Researcher: The target is a Nudix hydrolase domain-containing protein: MRRWYLRLLMRLAHGYYALARGMTIGVRAACFDDEGRVFLVRHSYLPGWHLPGGGLDRDEASIDGLLRELREEGNLEATAPPVLIQVYYNRRTSRRDHVVFYRCDGVRQTAPKTPDLEIAASGFFALDALPEDTTPATRRRLAELAGSAAFDIHW

The starting design is a 64-residue minibinder: HESKDLQKLRPMAALAKRFFDAGNNEKGREILEEMKAAAKEHVKDPEEADIVYDLLSQLKGQIR

Where do they meet?

Modeller: The binder's third helix lies across target strand residues including Arg28, His43 and Asp97, flanked by target loops bearing Tyr45 and Thr93. Every structure and outcome here is a computed prediction, not a laboratory measurement.

Researcher: The first mutant is K44P, E47K and D50P. Binder Lys44 grazes target Pro47, Glu47 pairs with target Arg92 and Arg140, and Asp50 hydrogen-bonds to target Thr135 and Ala137. Would these mutations improve the binder?

Modeller: Probably not; it looks far worse, with no reliable pose. Lysine facing arginines may be repelled, and proline may distort the helix.

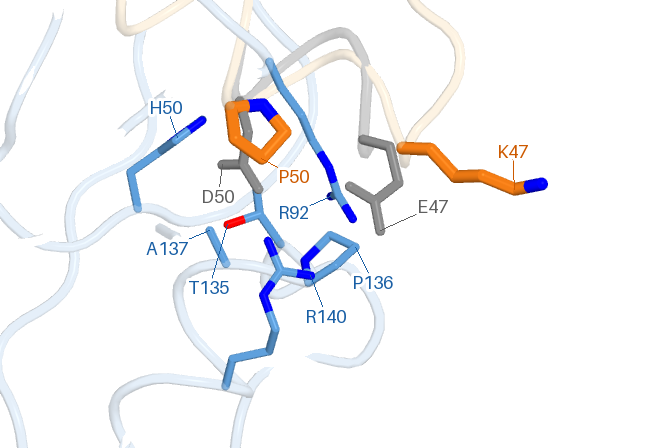
D50P and E47K overlaid on the parent's pose near target Arg92, Thr135 and Arg140, with old side chains gray, new ones orange and target residues blue. Throughout, dashed lines are the polar contacts of just the one model drawn; the text follows the consensus of the predictions, so the two can differ.

Researcher: With E47Q, D50P and L56A, which shortens a leucine resting on target Tyr45, would binding strengthen?

Modeller: No, it is predicted to weaken greatly. All three still touch the target, but the salt bridges at 47 and hydrogen bonds at 50 vanish, and packing alone may not compensate.

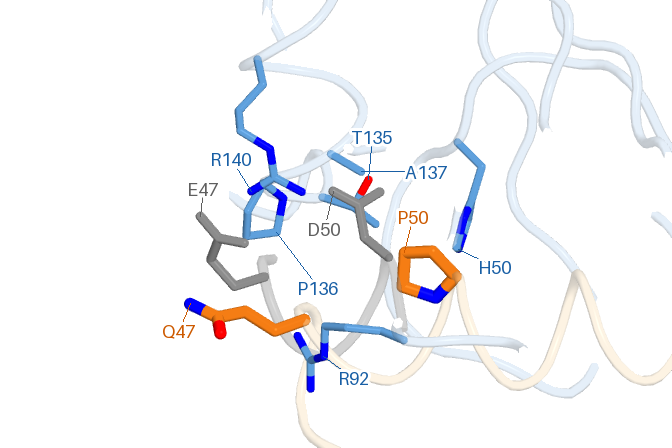
D50P and E47Q near target His50, Thr135 and Pro136.

Researcher: Binder Ala39 brushes target Tyr45, Lys40 bonds to that tyrosine backbone to backbone, and terminal Arg64 pairs with target Glu69 and Glu72. What are A39L, K40Q and R64K likely to do to binding?

Modeller: Diminish it sharply, by prediction. No dependable pose emerges, so crowding by leucine and lysine's shorter reach are only guesses.

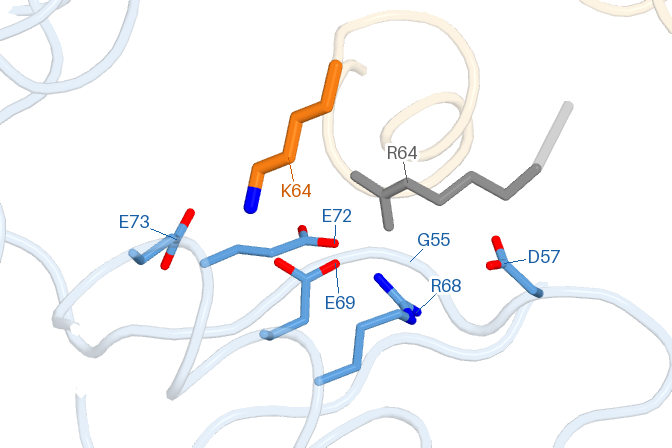
R64K overlaid on the parent's pose near target Glu69 and Glu72.

Researcher: Binder Ser57 lies against target Gly54, and Gln58 hydrogen-bonds to target Asp97. Is the S57H, Q58H mutant better than the parent sequence?

Modeller: No, they're predicted to be on par. Binder His57 bonds to target Tyr45 and His58 keeps the Asp97 bond, but binder Lys60 loses its salt bridge. The changes may cancel.

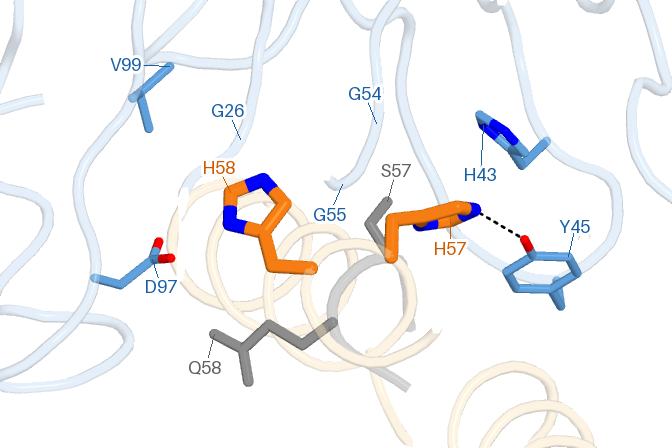
Q58H and S57H near target Tyr45, Gly55 and Asp97.

Researcher: Binder Arg10 bonds to the backbone of target Arg92 and Thr93, Pro46 meets target Pro136, and Gln62 skims target Arg58. Is R10E with P46L and Q62R beneficial, detrimental or neutral?

Modeller: Neutral, as modelled. Binder Leu46 spans target Pro47, Asp133 and Pro136, perhaps offsetting the bonds lost at 10. Binder Arg62 stays peripheral.

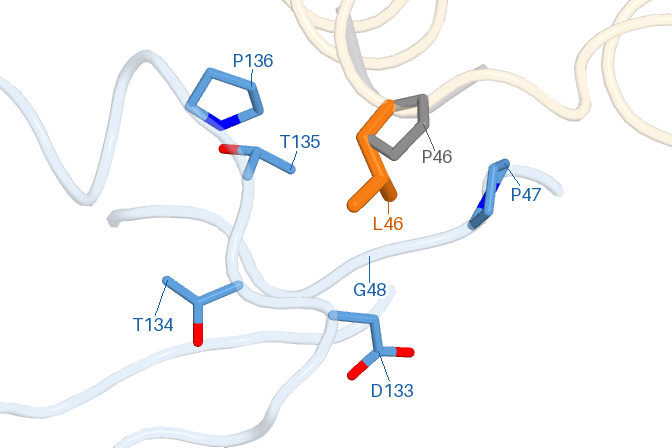
P46L near target Pro47, Asp133 and Pro136.

Researcher: Binder Leu55 rests on target Thr93, while Lys60 bonds to target Tyr45 and Glu118. Would L55A and K60A help?

Modeller: Probably not; the mutant looks far worse. Ala55 hardly reaches the target, Ala60 disengages, and binder Asp54 loses its hydrogen bond to target Thr93. Looser packing around that threonine may contribute.

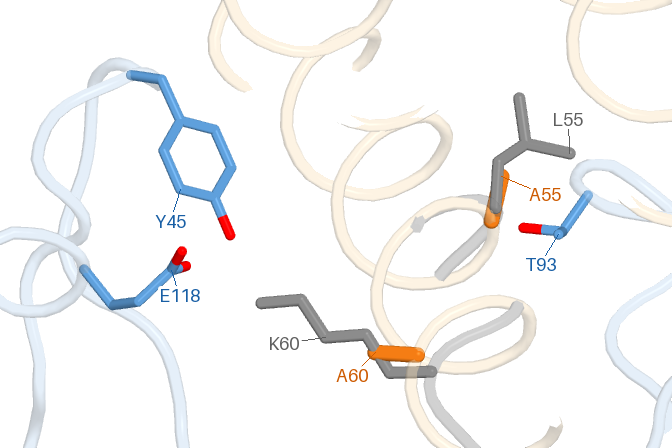
K60A and L55A near target Tyr45, Thr93 and Glu118.

Researcher: Binder Lys36 pairs with target Glu118, and Arg64 with target Glu69 and Glu72. Would K36E and R64L strengthen binding?

Modeller: No, predicted binding falls steeply. Binder Glu36 faces a like charge, and Leu64 cannot form salt bridges. Both acidic patches seem to prefer positive partners.

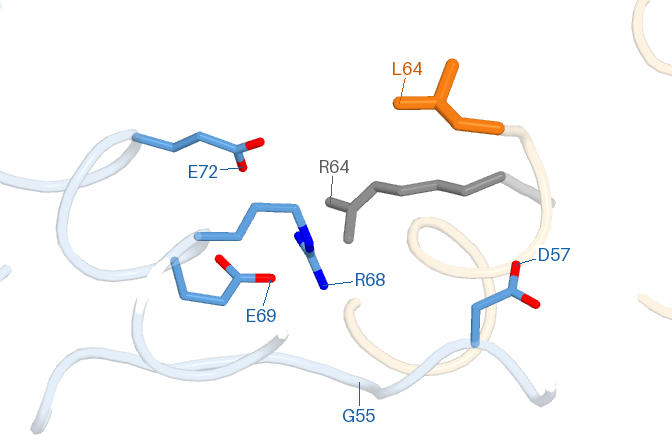
R64L near target Asp57, Glu69 and Glu72.

Researcher: Binder Asp50 hydrogen-bonds to target Thr135 and Ala137, and binder Ile51 rests on target Arg92 and Thr93. What are D50I and I51V likely to do to binding?

Modeller: They are expected to diminish it. Binder Ile50 lies against target Thr135, Pro136 and Ala137 without hydrogen bonding, while binder Val51 keeps the same partners. The lost polar bonds at 50 seem the likelier cause, though neither mutation is isolated.

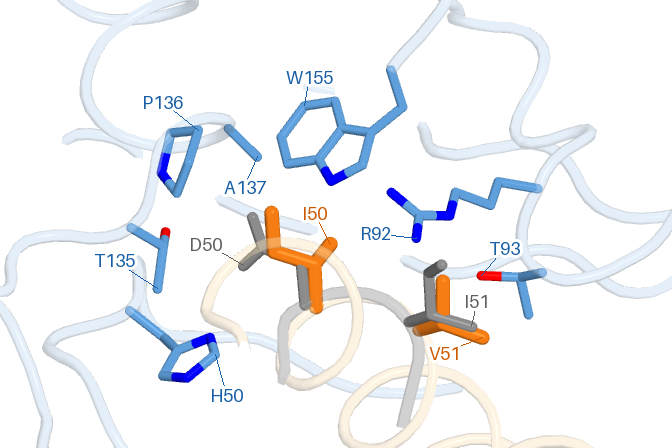
D50I and I51V near target Arg92, Thr93, Thr135 and Ala137.

Researcher: L56Q and R64F replace the leucine on target Tyr45 and the arginine paired with target Glu69 and Glu72. Is that mutant better than the parent sequence?

Modeller: No, it is predicted to be poorer. Binder Gln56 adds a hydrogen bond to the tyrosine, but Phe64 merely brushes target Ala18. Salt bridges lost at binder positions 60 and 64 probably outweigh the gain.

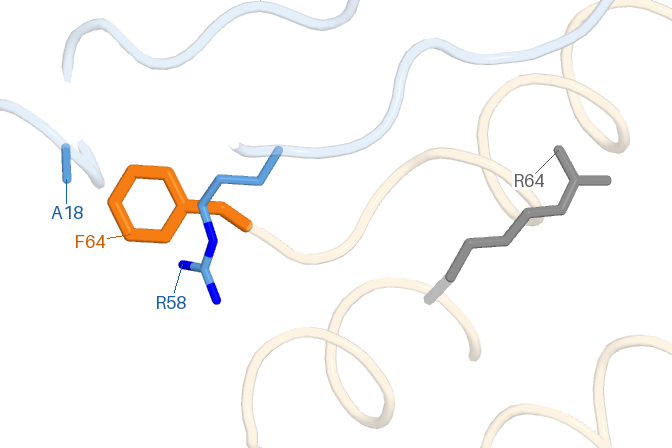
R64F near target Ala18 and Arg58, with the parent overlaid on the new pose.

Researcher: Binder Asp54 pairs with target Arg28 but sits near target Asp97, and Lys60 engages target Tyr45 and Glu118. How would you label D54S with K60M?

Modeller: Beneficial, by prediction, and this mutant becomes the parent sequence. Binder Ser54 keeps a hydrogen bond to target Asn90, binder Asp50 takes over target Arg28, and Met60 makes little contact. Relieving repulsion from target Asp97 is a plausible reason, though neither mutation is isolated.

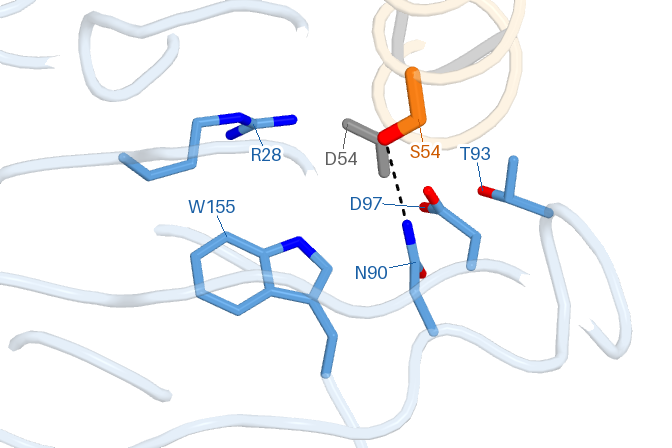
D54S near target Arg28, Asn90, Thr93 and Asp97.

Researcher: Binder Lys44 grazes target Pro47, Pro46 now meets target Thr135, and Glu48 has no lasting partner. Would K44E, P46A and E48L make the binder better?

Modeller: Probably not; it looks worse. Contacts at these positions hardly change, so they don't explain it.

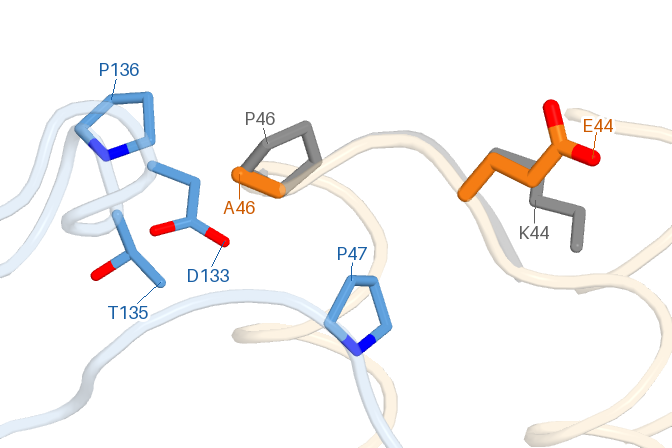
P46A and K44E near target Pro47 and Thr135.

Researcher: Binder Val43 and Ala49 sit against target Pro47, and Arg64 pairs with target Asp57, Glu69 and Glu72. With V43Y, A49K and R64K, would binding get stronger?

Modeller: No, it is predicted to weaken greatly, and the mutant cannot be placed reliably. Larger side chains may crowd the target loop.

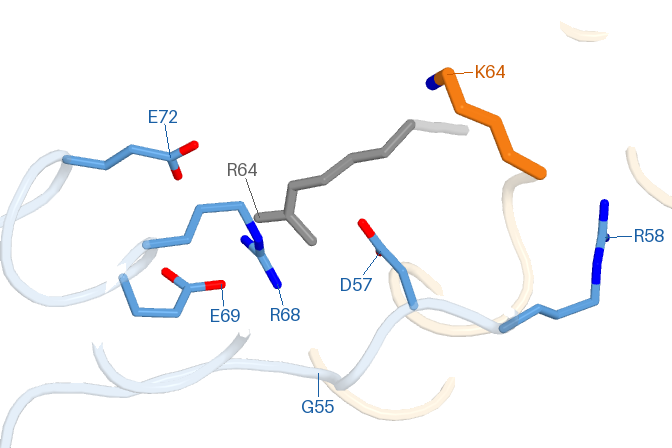
R64K overlaid on the parent's pose near target Asp57, Glu69 and Glu72.

Researcher: Binder Gln58 hydrogen-bonds to target Thr24 and Asp97, while Gly61 skims target Asp57. What are Q58H and G61A likely to do to binding?

Modeller: They are expected to enhance it, and both join the parent sequence. Binder His58 keeps the Asp97 bond and adds target Ile25, while Ala61 settles on target Gly55. Alanine may also steady the helix. Q58H was neutral alongside S57H, so the histidine alone cannot take the credit.

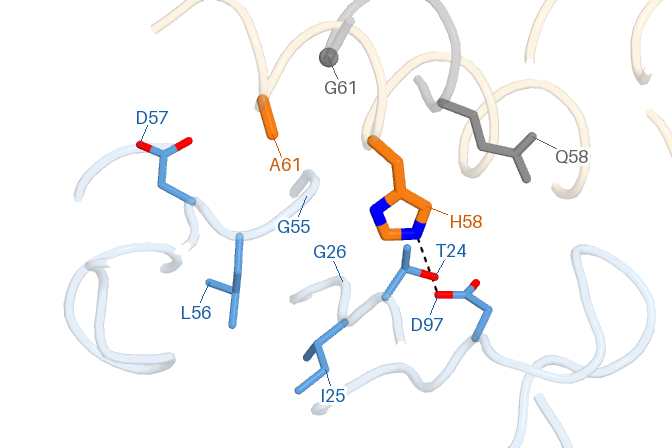
Q58H and G61A near target Ile25, Gly55 and Asp97.

Researcher: Binder Lys36 lies on target Tyr45 and pairs with target Glu118, and Ala49 meets target Pro47. Does the K36L, A49G mutant beat the parent sequence?

Modeller: No, it is modelled as a far poorer binder. Leu36 keeps the packing without the salt bridge, and Gly49 scarcely reaches the target loop. Lost charge and a floppier helix could both matter.

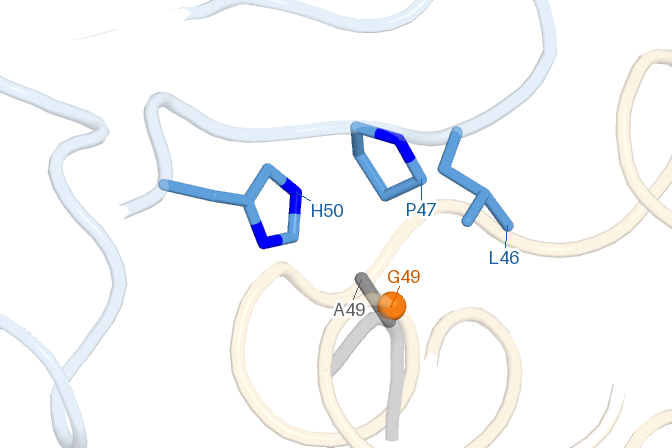
A49G near target Leu46, Pro47 and His50.

Researcher: Binder Lys17 touches target Tyr17, and Met60 brushes target Tyr45 and Glu118. Which label fits K17V with M60K?

Modeller: Neutral, as predicted, so neither is kept. Val17 meets target Arg21, and Lys60 regains its hydrogen bond and salt bridge. Those bonds apparently add little, unless K17V masks a gain.

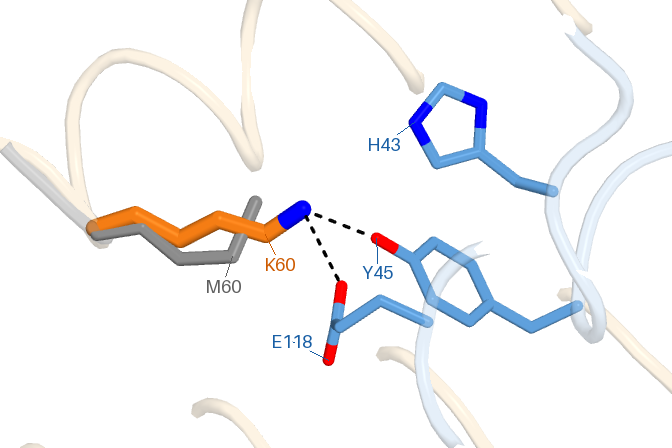
M60K near target Tyr45 and Glu118.

Researcher: Binder Ala39 and Pro46 make only glancing contacts. Binder Tyr53 lies against target Arg28, His43 and Leu46 and bonds to target Gly53's backbone. Would A39S, P46L and Y53L improve the binder?

Modeller: Probably, yes; the mutant is predicted to be better, and all three are kept. Binder Leu53 nestles against target His43, Leu46 and His50, while binder Leu46 covers target Pro47, Asp133 and Pro136. Binder Ser39 remains marginal. Better nonpolar fit may outweigh the lost hydrogen bond, although P46L appeared earlier in a neutral mutant.

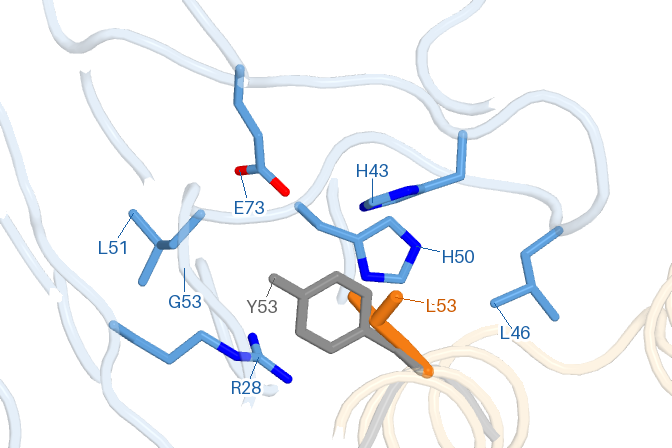
Y53L near target His43, Leu46 and His50.

Researcher: Binder Asp21 grazes target Leu19, and Lys44 target Pro47. Would D21P and K44L strengthen binding?

Modeller: No, computed binding weakens sharply. Pro21 has no stable partner and Leu44 little contact, while binder Lys40 loses its backbone bond to target Tyr45 and binder Val43 leaves the target loop. Either mutation might disturb the binder's shape.

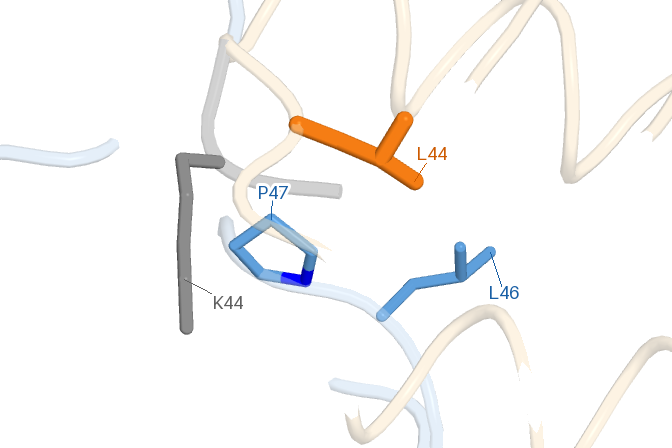
K44L near target Leu46 and Pro47.

Researcher: Binder Arg10 bonds to target Arg92 and Thr93, Asp21 skims target Leu19, and Leu56 rests on target Tyr45. What might R10M, D21E and L56Q do to binding?

Modeller: They are expected to diminish it greatly. Met10 loses the backbone bonds, Glu21 finds no partner, and Gln56 still meets the tyrosine. The lost bonds and a more polar surface at 56 may combine.

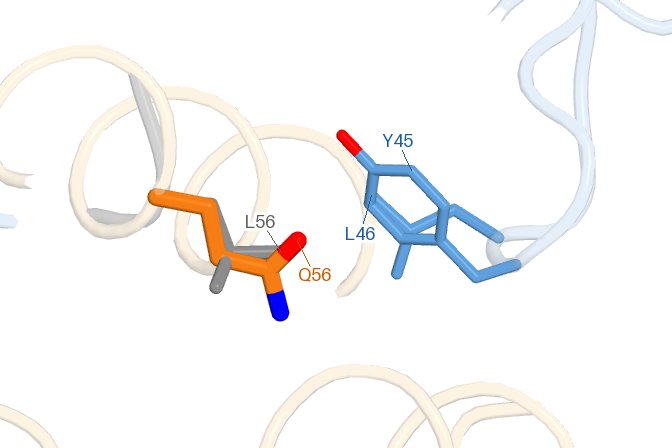
L56Q near target Tyr45 and Leu46.

Researcher: Which design is best overall?

Modeller: The one carrying A39S, P46L, Y53L, D54S, Q58H, K60M and G61A: HESKDLQKLRPMAALAKRFFDAGNNEKGREILEEMKAASKEHVKDLEEADIVLSLLSHLMAQIR

It is predicted to be far better than the start, with a confidently modelled interface.

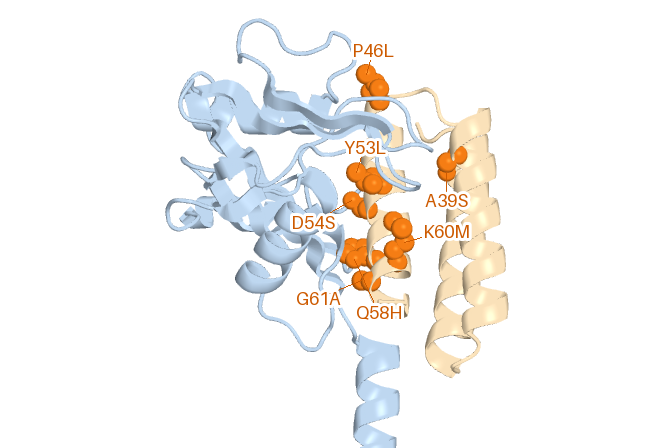
The final complex, with the target pale blue, the binder pale orange and side chains differing from the start as orange spheres.

Researcher: What does this target want from a binder?

Modeller: Mutations came in groups, so individual roles are inferred. The predictions favor complementary charges: binder Lys36 for target Glu118, Glu47 for target Arg92 and Arg140, Asp50 for target Arg28, and Arg64 for target Glu69 and Glu72.

Along the binder's third helix, they favor leucines at 46, 53, 55 and 56 for packing, alanines at 49 and 61, and small, neutral Ser54 and hydrogen-bonding His58 near target Asp97. Position 60 tolerates methionine or lysine. They disfavor removing those four charged anchors, proline at 50, shrinking the leucines at 55 and 56, and disturbing the fit against the target loop from Tyr45 to Pro47.